# A nanobody against the Magnetospirillum abasic site processing protein

A leucine in a loop near the amino terminus of the target lies where the framework, CDR1 and CDR3 of the starting nanobody converge. The target is the abasic site processing protein of Magnetospirillum, or possibly one domain of it. All structures and binding outcomes described here are computed, and none comes from measurement.

Target sequence: MCSRFQQLGRRVNPTDFATILLAGGDGRMRWGLTVDWDRRPLINARAETLGQKPTFRRLLGNRLVIPADLWWEWRDARRYRLGLDSGLAMGFAGLFDGECFTIVTRPALSALAAIHDRMPVVLGEKAQADWLAGGDVATLLAQPDLAYRADACDPVPAQGELF

Starting nanobody: EVQLQASGGGFVQPGGSLRLSCAASGSSDIDYSVGWFRQAPGKEREFVSAISSNFETGSYYADSVKGRFTISRDNSKNTVYLQMNSLRAEDTATYYCAPAFLFLSRSLSAYWGQGTQVTVSS

Here is the predicted structure of the unmutated complex.
């Protein structure tokens, strides 16, 4: 599960505000949808079931893109930084409700699956435009994979600032 | 609150060279990708070049500038440079630097600082 990413050099945790891109321009929204049936915010939405889950089905017209430098995952008490092999910023697919957003996720690609079984849906430049215009989810998920890189991070100081 | 300032523009003859600088205001490090964009009067802003800061340094160029422009980064000065060689009249534009969200080059973003004018004319 994607639960932490970096945007413009700053860490973004669940419930933080982040820059988001809409079809009409940019804005800021809070990470995590509020729902009546769960006290925890919904920070991810599985792409495989967006059309089946009522919470996300009604939001398929509410699309945004989240710019991200990288995201983090944990495996065996090690933290990994994940991003494009190019090192350039990513655009995550997202949905919103009011002023809150959720990140659309997918099964991790084989190169990343050894670290974690899920990843954000990362959209290339043209796919971002198609997503924002309401493009078909299955078609967008079938696009060729981007090249990813994962690096184990150096040990974190005892301050615990990454948790 | 990212503010990037472009500088180094000027007048130059066709075939000439110019180097632009992009620096962050304040004490913030530039640990994200930076892009150069340009806008000529009456035209849309277009992507010129980008340099990554994640993992390893990589450089990217629009087809119209490949082989003539070189982007570089000096981390000790927290500055990104655009070396422009073999300048042509069509390179005349206001040049901007901004965080390089490759898809943002089509949308107006609040991240633009003031640009620097480059004029190529005989």
């Amino acid at each position: 599960m994607c639960s932490r990413f970096q945007q413009l050099g700053r860490r973004v945790n669940p419930t933080d505000f982040a820059t988001i891109l809409l079809a009409g321009g940019d804005g800021r929204m809070r990470w995590g949808l509020t729902v009546d049936w769960d006290r925890r915010p919904l920070i991810n939405a599985r792409a495989e079931t967006l059309g089946q889950k009522p919470t996300f089905r009604r939001l398929l017209g509410n699309r945004l893109v989240i710019p991200a430098d990288l995201w983090w995952e944990w495996r065996d008490a090690r933290r990994y930084r994940l991003g494009l092999d190019s090192g350039l910023a990513m655009g995550f697919a997202g949905l919103f409700d009011g002023e809150c957003f959720t990140i659309v996720t997918r099964p991790a690609l084989s190169a990343l699956a050894a670290i974690h079984d899920r990843m954000p849906v990362v959209l290339g430049e043209k796919a971002q435009a198609d997503w924002l215009a309401g493009g078909d989810v299955a078609t967008l998920l079938a696009q060729p994979d981007l090249a990813y890189r994962a690096d184990a991070c150096d040990p974190v100081p005892a301050q615990g600032e990454l948790f | 609150e990212v503010q990037l300032q472009a500088s180094g523009g000027g007048f130059v003859q066709p075939g000439g060279s110019l180097r632009l600088s992009c620096a962050a205001s304040g004490s913030s490090d530039i640990d994200y990708s930076v892009g150069w964009f340009r806008q000529a009067p009456g035209k849309e802003r277009e992507f010129v070049s980008a340099i990554s800061s994640n993992f390893e340094t990589g450089s990217y160029y629009a087809d119209s500038v490949k082989g003539r422009f070189t982007i570089s980064r000096d981390n000790s000065k927290n500055t990104v440079y655009l070396q422009m060689n073999s300048l042509r009249a069509e390179d005349t534009a206001t040049y901007y630097c901004a965080p390089a969200f490759l898809f943002l080059s089509r949308s107006l973003s609040a991240y633009w600082g003031q640009g620097t004018q480059v004029t190529v004319s005989s």

Residues are numbered sequentially along each chain, without an antibody numbering scheme. The target's leucine is Leu8, contacted by the binder's Val2, Tyr32, Pro99 and Phe101. A second target loop, containing Ser86, Gly87 and Leu88, meets the binder's Ser33, Ser52, Asn54 and Tyr60. Beside it, binder Phe55 rests on the target's strands, and binder Glu56 forms a salt bridge with target Arg149. Each design is made from the incumbent, the best design so far, and compared with it.

## The CDR2 and CDR3 loops

Phe55Asp, in CDR2, is predicted to destabilize the complex severely. The original ring lies against target Arg81, Leu82, Gly83, Arg149 and Asp151, whereas the aspartate design has no reliable pose. Two nearby arginines might seem to invite an acid, but a small carboxylate probably cannot replace the ring's broad contact, and Asp151 may repel it.

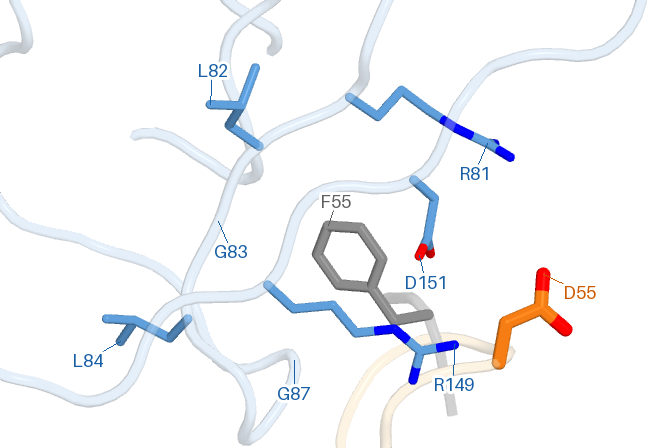
Phe55Asp is laid onto the earlier pose near Arg81, Gly83, Arg149 and Asp151, with the old side chain gray, the new one orange and target residues blue. Here and below, any dashes link polar atoms that lie close in one sampled model; some don't hold up in repeat predictions, and the text doesn't count them.

With Leu104Ile, in CDR3, predicted affinity is essentially unchanged. The leucine has no consistent partner, while isoleucine reaches target Gln128. Binder Phe103 also gains contact with target Leu88, but binder Tyr111 loses its packing on target Thr19, so the changes may offset one another.

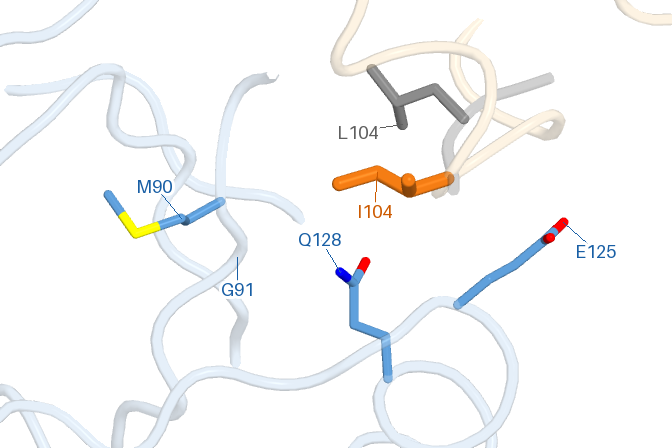
Leu104Ile is shown near target Glu125 and Gln128, with the old binder laid onto the new pose.

The modelled interface deteriorates with Phe55Leu. No dependable pose emerges, so there are no new contacts to compare with those of the ring. Because leucine is also nonpolar, the result suggests that this strand surface needs size or flatness as well as hydrophobicity.

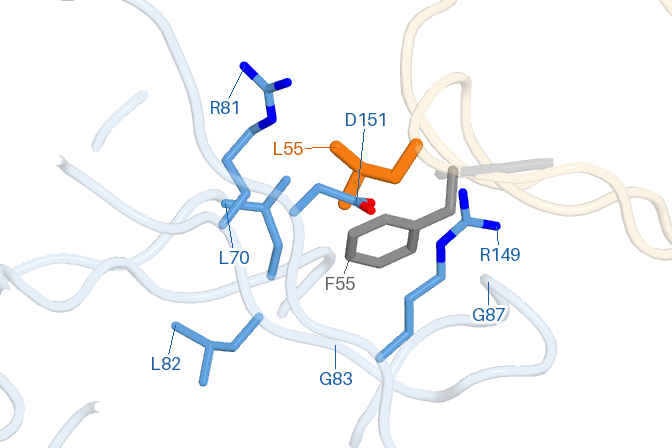
Phe55Leu is shown among target Leu70, Arg81, Gly83 and Arg149.

Asn54Met, in CDR2, leaves predicted affinity about level. Asparagine hydrogen-bonds to the backbone of target Asp69 and Gly87, while methionine packs against target Leu70 and Arg81. With contacts also shifting in CDR1 and CDR3, the exchange of polar bonds for packing appears roughly even.

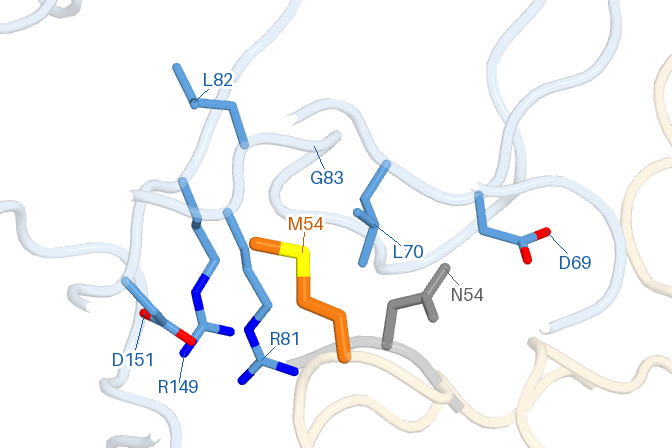
Asn54Met is shown beside target Asp69, Leu70 and Arg81.

Under Ala100Met + Phe103Val, both in CDR3, predicted affinity falls sharply. Ala100 has no regular partner, Phe103 only grazes target Glu125, and the edited binder cannot be placed with confidence. Those sparse contacts do not explain the loss. Either edit might disturb the shape of the loop, and the starting design remains the incumbent.

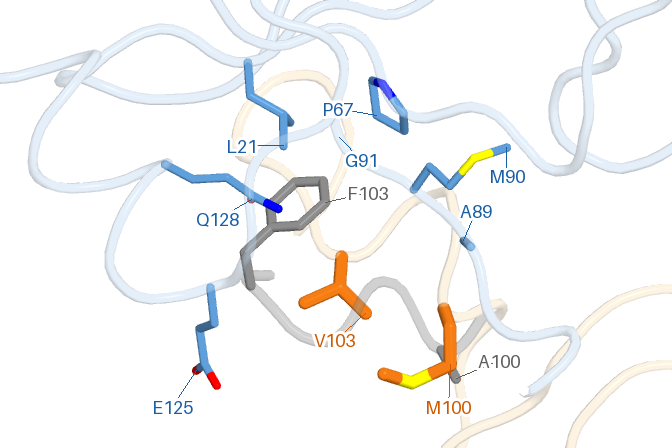
Ala100Met + Phe103Val is laid onto the earlier pose near target Leu21, Pro67, Ala89 and Glu125.

## CDR1, CDR2 and the target's loops

Tyr32Phe, in CDR1, is predicted to stabilize the complex. Both rings pack on target Leu8, and the edit removes only a hydroxyl that makes no hydrogen bond to the target. A fully nonpolar ring plausibly suits the leucine better. The gain comes even though binder Glu56 loses its salt bridge to target Arg149, and this design becomes the incumbent.

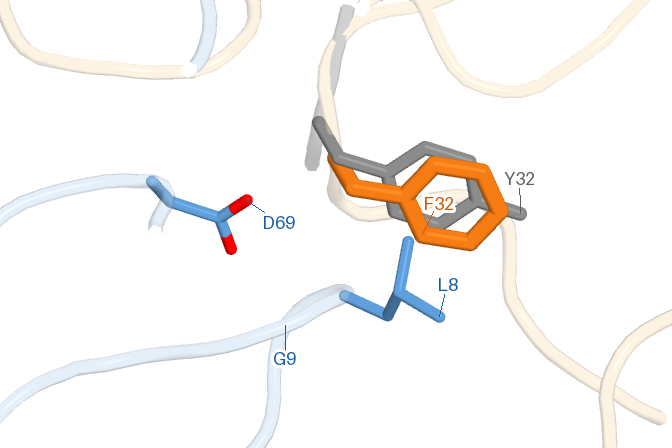
Tyr32Phe is shown with target Leu8, Gly9 and Asp69.

The modelled interface improves greatly with Ser33Ala + Glu56Ala. In CDR1, alanine keeps the serine's packing on target Leu88 but gives up its hydrogen bond to the Gly87 backbone. In CDR2, a glutamate that no longer has a steady partner becomes an alanine that brushes target Asp85, Ser86, Gly87 and Arg149.

Nearby, binder Asn54 releases Asp69 and Gly87, while binder Ser53 forms a backbone-to-backbone hydrogen bond with Gly87. The binder's Asp31 gains a backbone bond to target Gln6, and its Val2 packs on Leu8. Smaller side chains may let the loops settle more closely, although neither edit can be credited alone. Both are carried forward in the new incumbent.

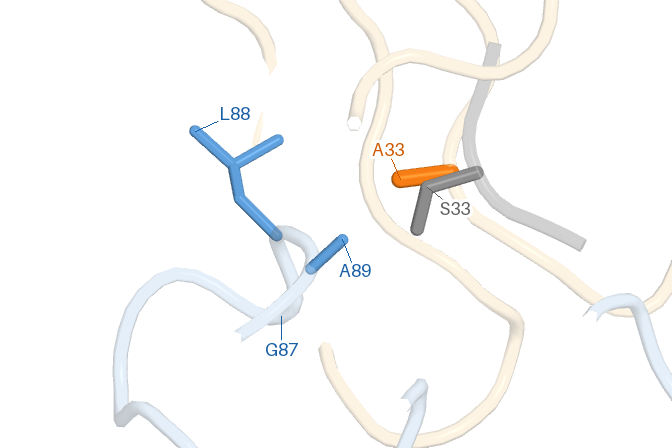
Ser33Ala is shown against target Gly87, Leu88 and Ala89.

## The strand surface and the CDR3 rim

Predicted affinity falls with Phe55Trp + Ser105Phe. Tryptophan keeps the ring's contacts, which now include target Leu70, reaches Leu84 and Gly87, and hydrogen-bonds to Asp151. In CDR3, where serine only skims target Leu21, Phe105 packs on Leu21 and Leu132. However, binder Ser53 loses a hydrogen bond to the Gly87 backbone, so the added bulk may unseat CDR2. More contact need not mean a better fit.

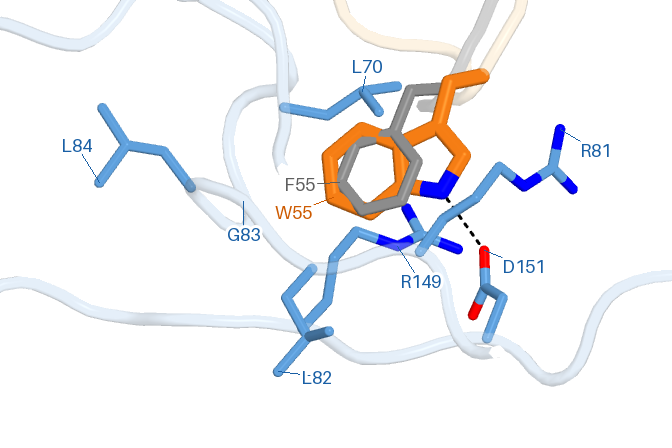
Phe55Trp is shown among target Leu70, Arg81, Leu84, Arg149 and Asp151.

Ser107Tyr, in CDR3, makes no appreciable difference to the modelled interface. Serine lies at the fringe of target Gly25, and tyrosine finds no lasting partner. The ring probably remains in solvent, where its size contributes little.

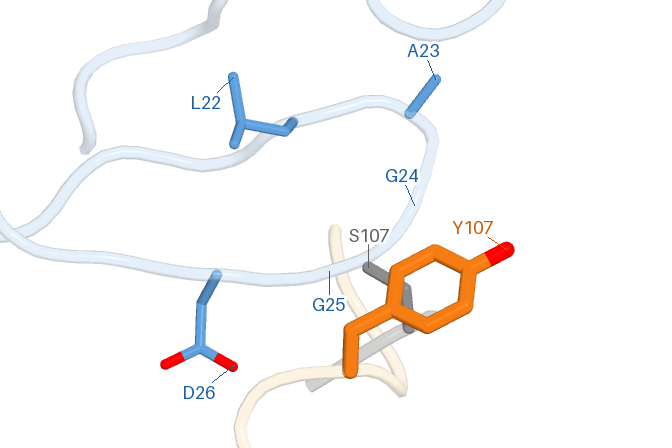
Ser107Tyr is shown near target Gly24, Gly25 and Asp26.

Phe32Ile + Leu108Phe is predicted to destabilize the complex. Isoleucine still touches target Leu8, and in CDR3 Phe108 adds target Leu21 to the leucine's contact with Asp26. Binder Phe101 gains target Ala89, but the Val2 contact with Leu8 and the Asp31 bond to Gln6 disappear. A branched side chain may support this corner less well than a ring, though either edit could be responsible.

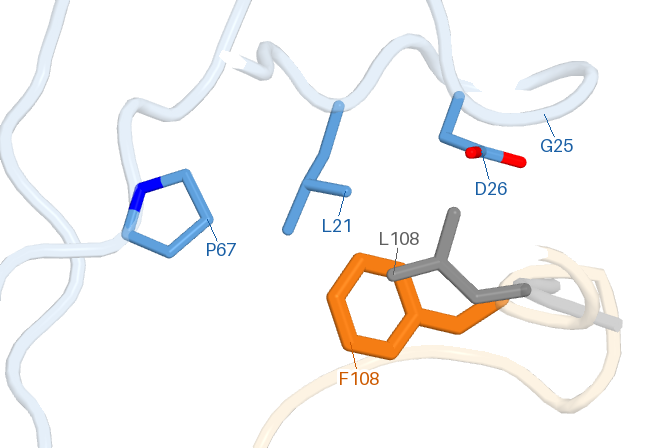
Leu108Phe is shown beside target Leu21, Gly25, Asp26 and Pro67.

Predicted affinity holds steady with Phe101Ile + Leu104Ser, both in CDR3. Isoleucine retains target Pro67 but loses the ring's contact with Leu8. Serine rests against target Glu125, which the leucine only approaches, along with Gln128. Both positions seem tolerant, unless one edit compensates for the other.

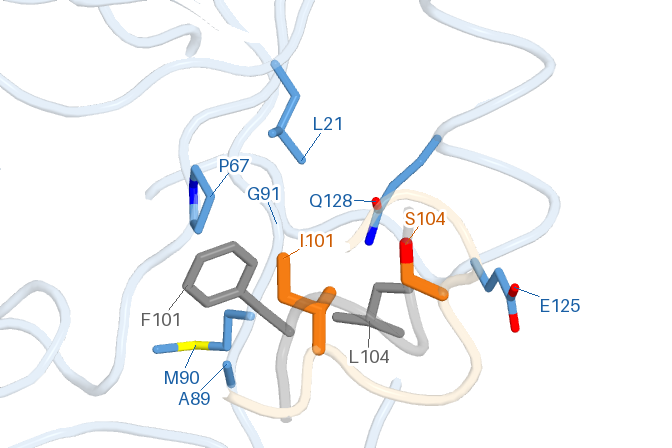
Phe101Ile + Leu104Ser is shown near target Pro67, Ala89, Glu125 and Gln128.

Ser105Phe alone leaves the modelled interface about as good as the incumbent's. The serine's glancing contact with target Leu21 gives way to a ring with no stable partner, and binder Val2 slips off Leu8. This neutral result points to tryptophan as the likelier cause of the loss with Phe55Trp + Ser105Phe.

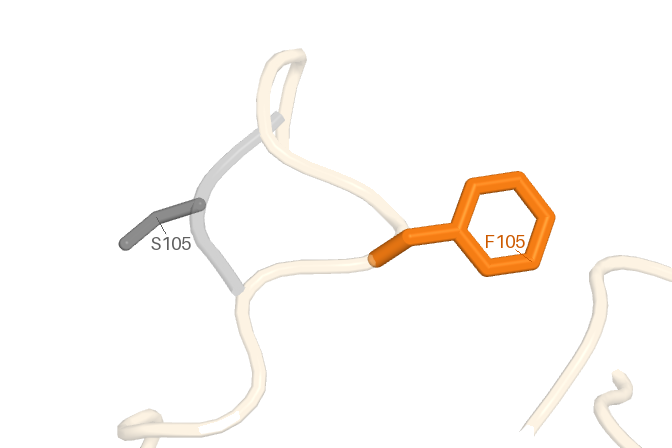
Ser105Phe is shown with the old binder laid onto the new pose and no target residue close enough to draw.

## Backbone contacts and neighbouring side chains

With Phe55Gln, the modelled interface deteriorates. Glutamine hydrogen-bonds to the backbone of target Arg81 and to Asp151, but the packing across Leu70, Arg81, Leu82, Gly83 and Arg149 is gone. Polar bonds, which must compete with water, apparently do not repay the loss of the ring.

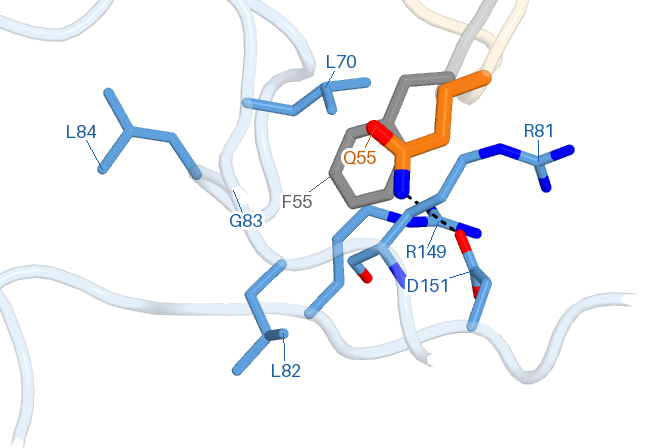
Phe55Gln is shown with target Arg81, Gly83, Arg149 and Asp151.

Ser52Ala, in CDR2, is predicted to be neutral. Both side chains pack against target Gly87. The serine hydroxyl makes no bond to the target in the incumbent, so a small side chain seems sufficient here.

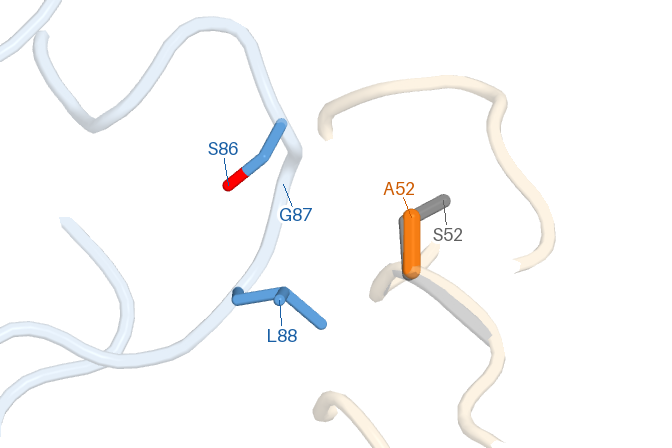
Ser52Ala is shown beside target Ser86, Gly87 and Leu88.

Asp31Lys, in CDR1, lowers predicted affinity. The backbone of Asp31 hydrogen-bonds to target Gln6, whereas lysine makes no persistent contact. Because lysine has the same backbone groups, the effect is probably indirect, through loop shape or the reversal of charge.

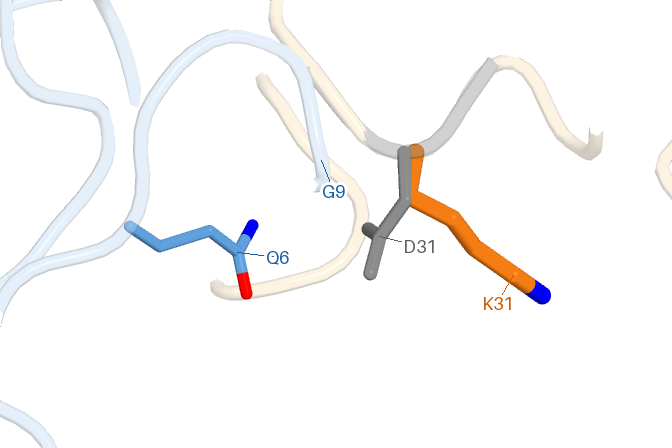
Asp31Lys is shown near target Gln6 and Gly9.

Phe55Leu + Phe101Val is predicted to destabilize the complex. Leucine keeps target Arg81, Gly83 and Arg149, adds Asp151 and a backbone bond to Arg149, but loses Leu70 and Leu82. Valine keeps target Leu8 and Pro67 and adds Ala68 and Ala89. Binder Phe32 and Leu104 gain contacts, while Val2 and Asp31 lose theirs. The earlier Phe55Leu result makes leucine the natural suspect, though valine may contribute.

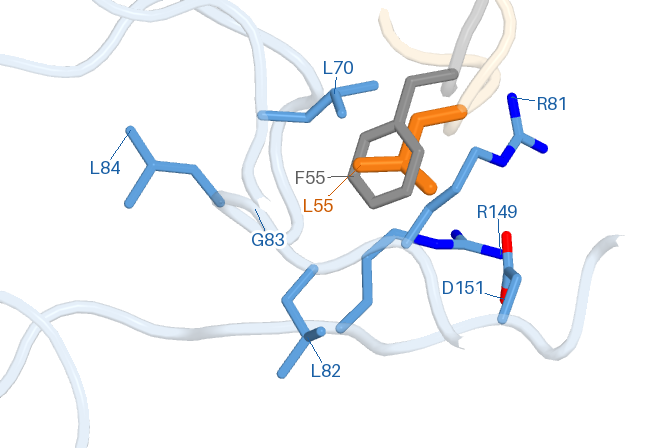
Phe55Leu is shown among target Leu70, Arg81, Leu82, Arg149 and Asp151.

For Ser53Pro + Leu108Met, predicted affinity falls. Proline, which has no backbone NH or hydroxyl, touches target Gly87 without the serine's hydrogen bonds. Methionine moves position 108 from target Asp26 to Leu21. Binder Ser52 and Phe55 form new bonds, but Phe55 leaves target Leu82 and Gly83. A displaced CDR2 is a plausible explanation, although the two edits are not separated.

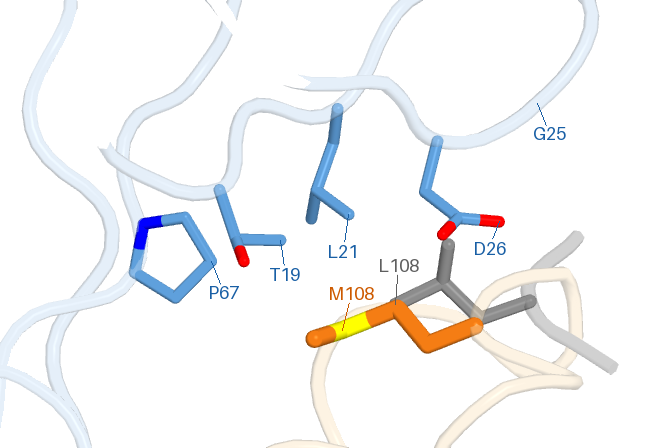
Leu108Met is shown near target Thr19, Leu21 and Asp26.

## What the target wants from a binder

The best design overall carries Tyr32Phe + Ser33Ala + Glu56Ala. Its predicted affinity is far above that of the starting nanobody, and its interface is modelled with confidence.

Final nanobody: EVQLQASGGGFVQPGGSLRLSCAASGSSDIDFAVGWFRQAPGKEREFVSAISSNFATGSYYADSVKGRFTISRDNSKNTVYLQMNSLRAEDTATYYCAPAFLFLSRSLSAYWGQGTQVTVSS

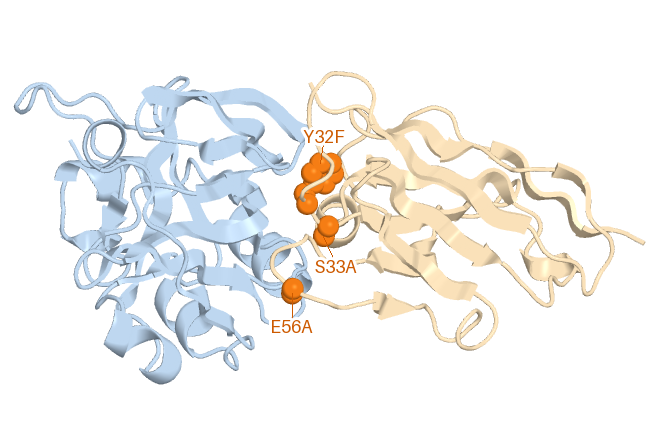
The final complex is shown with the target pale blue, the binder pale orange and the side chains that differ from the start as orange spheres.

The predictions favor phenylalanine at binder position 55, spread over target Leu70, Arg81 to Gly83 and Arg149. Every design with an acidic, polar, aliphatic or larger aromatic replacement fares worse. Around target Leu8 they favor nonpolar packing, with phenylalanine at binder position 32 alongside Val2, Pro99, Phe101 and Tyr111, and they favor aspartate over lysine at position 31.

At the target's Gly87 loop, the preferred binder side chains are small: alanines at 33 and 56 as a pair, serine or alanine at 52, and a hydrogen-bonding serine at 53. Binder Tyr60 also holds this loop, though it is never varied. The salt bridge to target Arg149 appears dispensable.

The predictions give no reason to add rings at binder positions 105 or 107, and they argue against the paired edits at 100 and 103. Above all, they discourage edits that add contacts while displacing Phe55 or breaking the hydrogen bonds to target Gly87 and Gln6 seen in the final complex.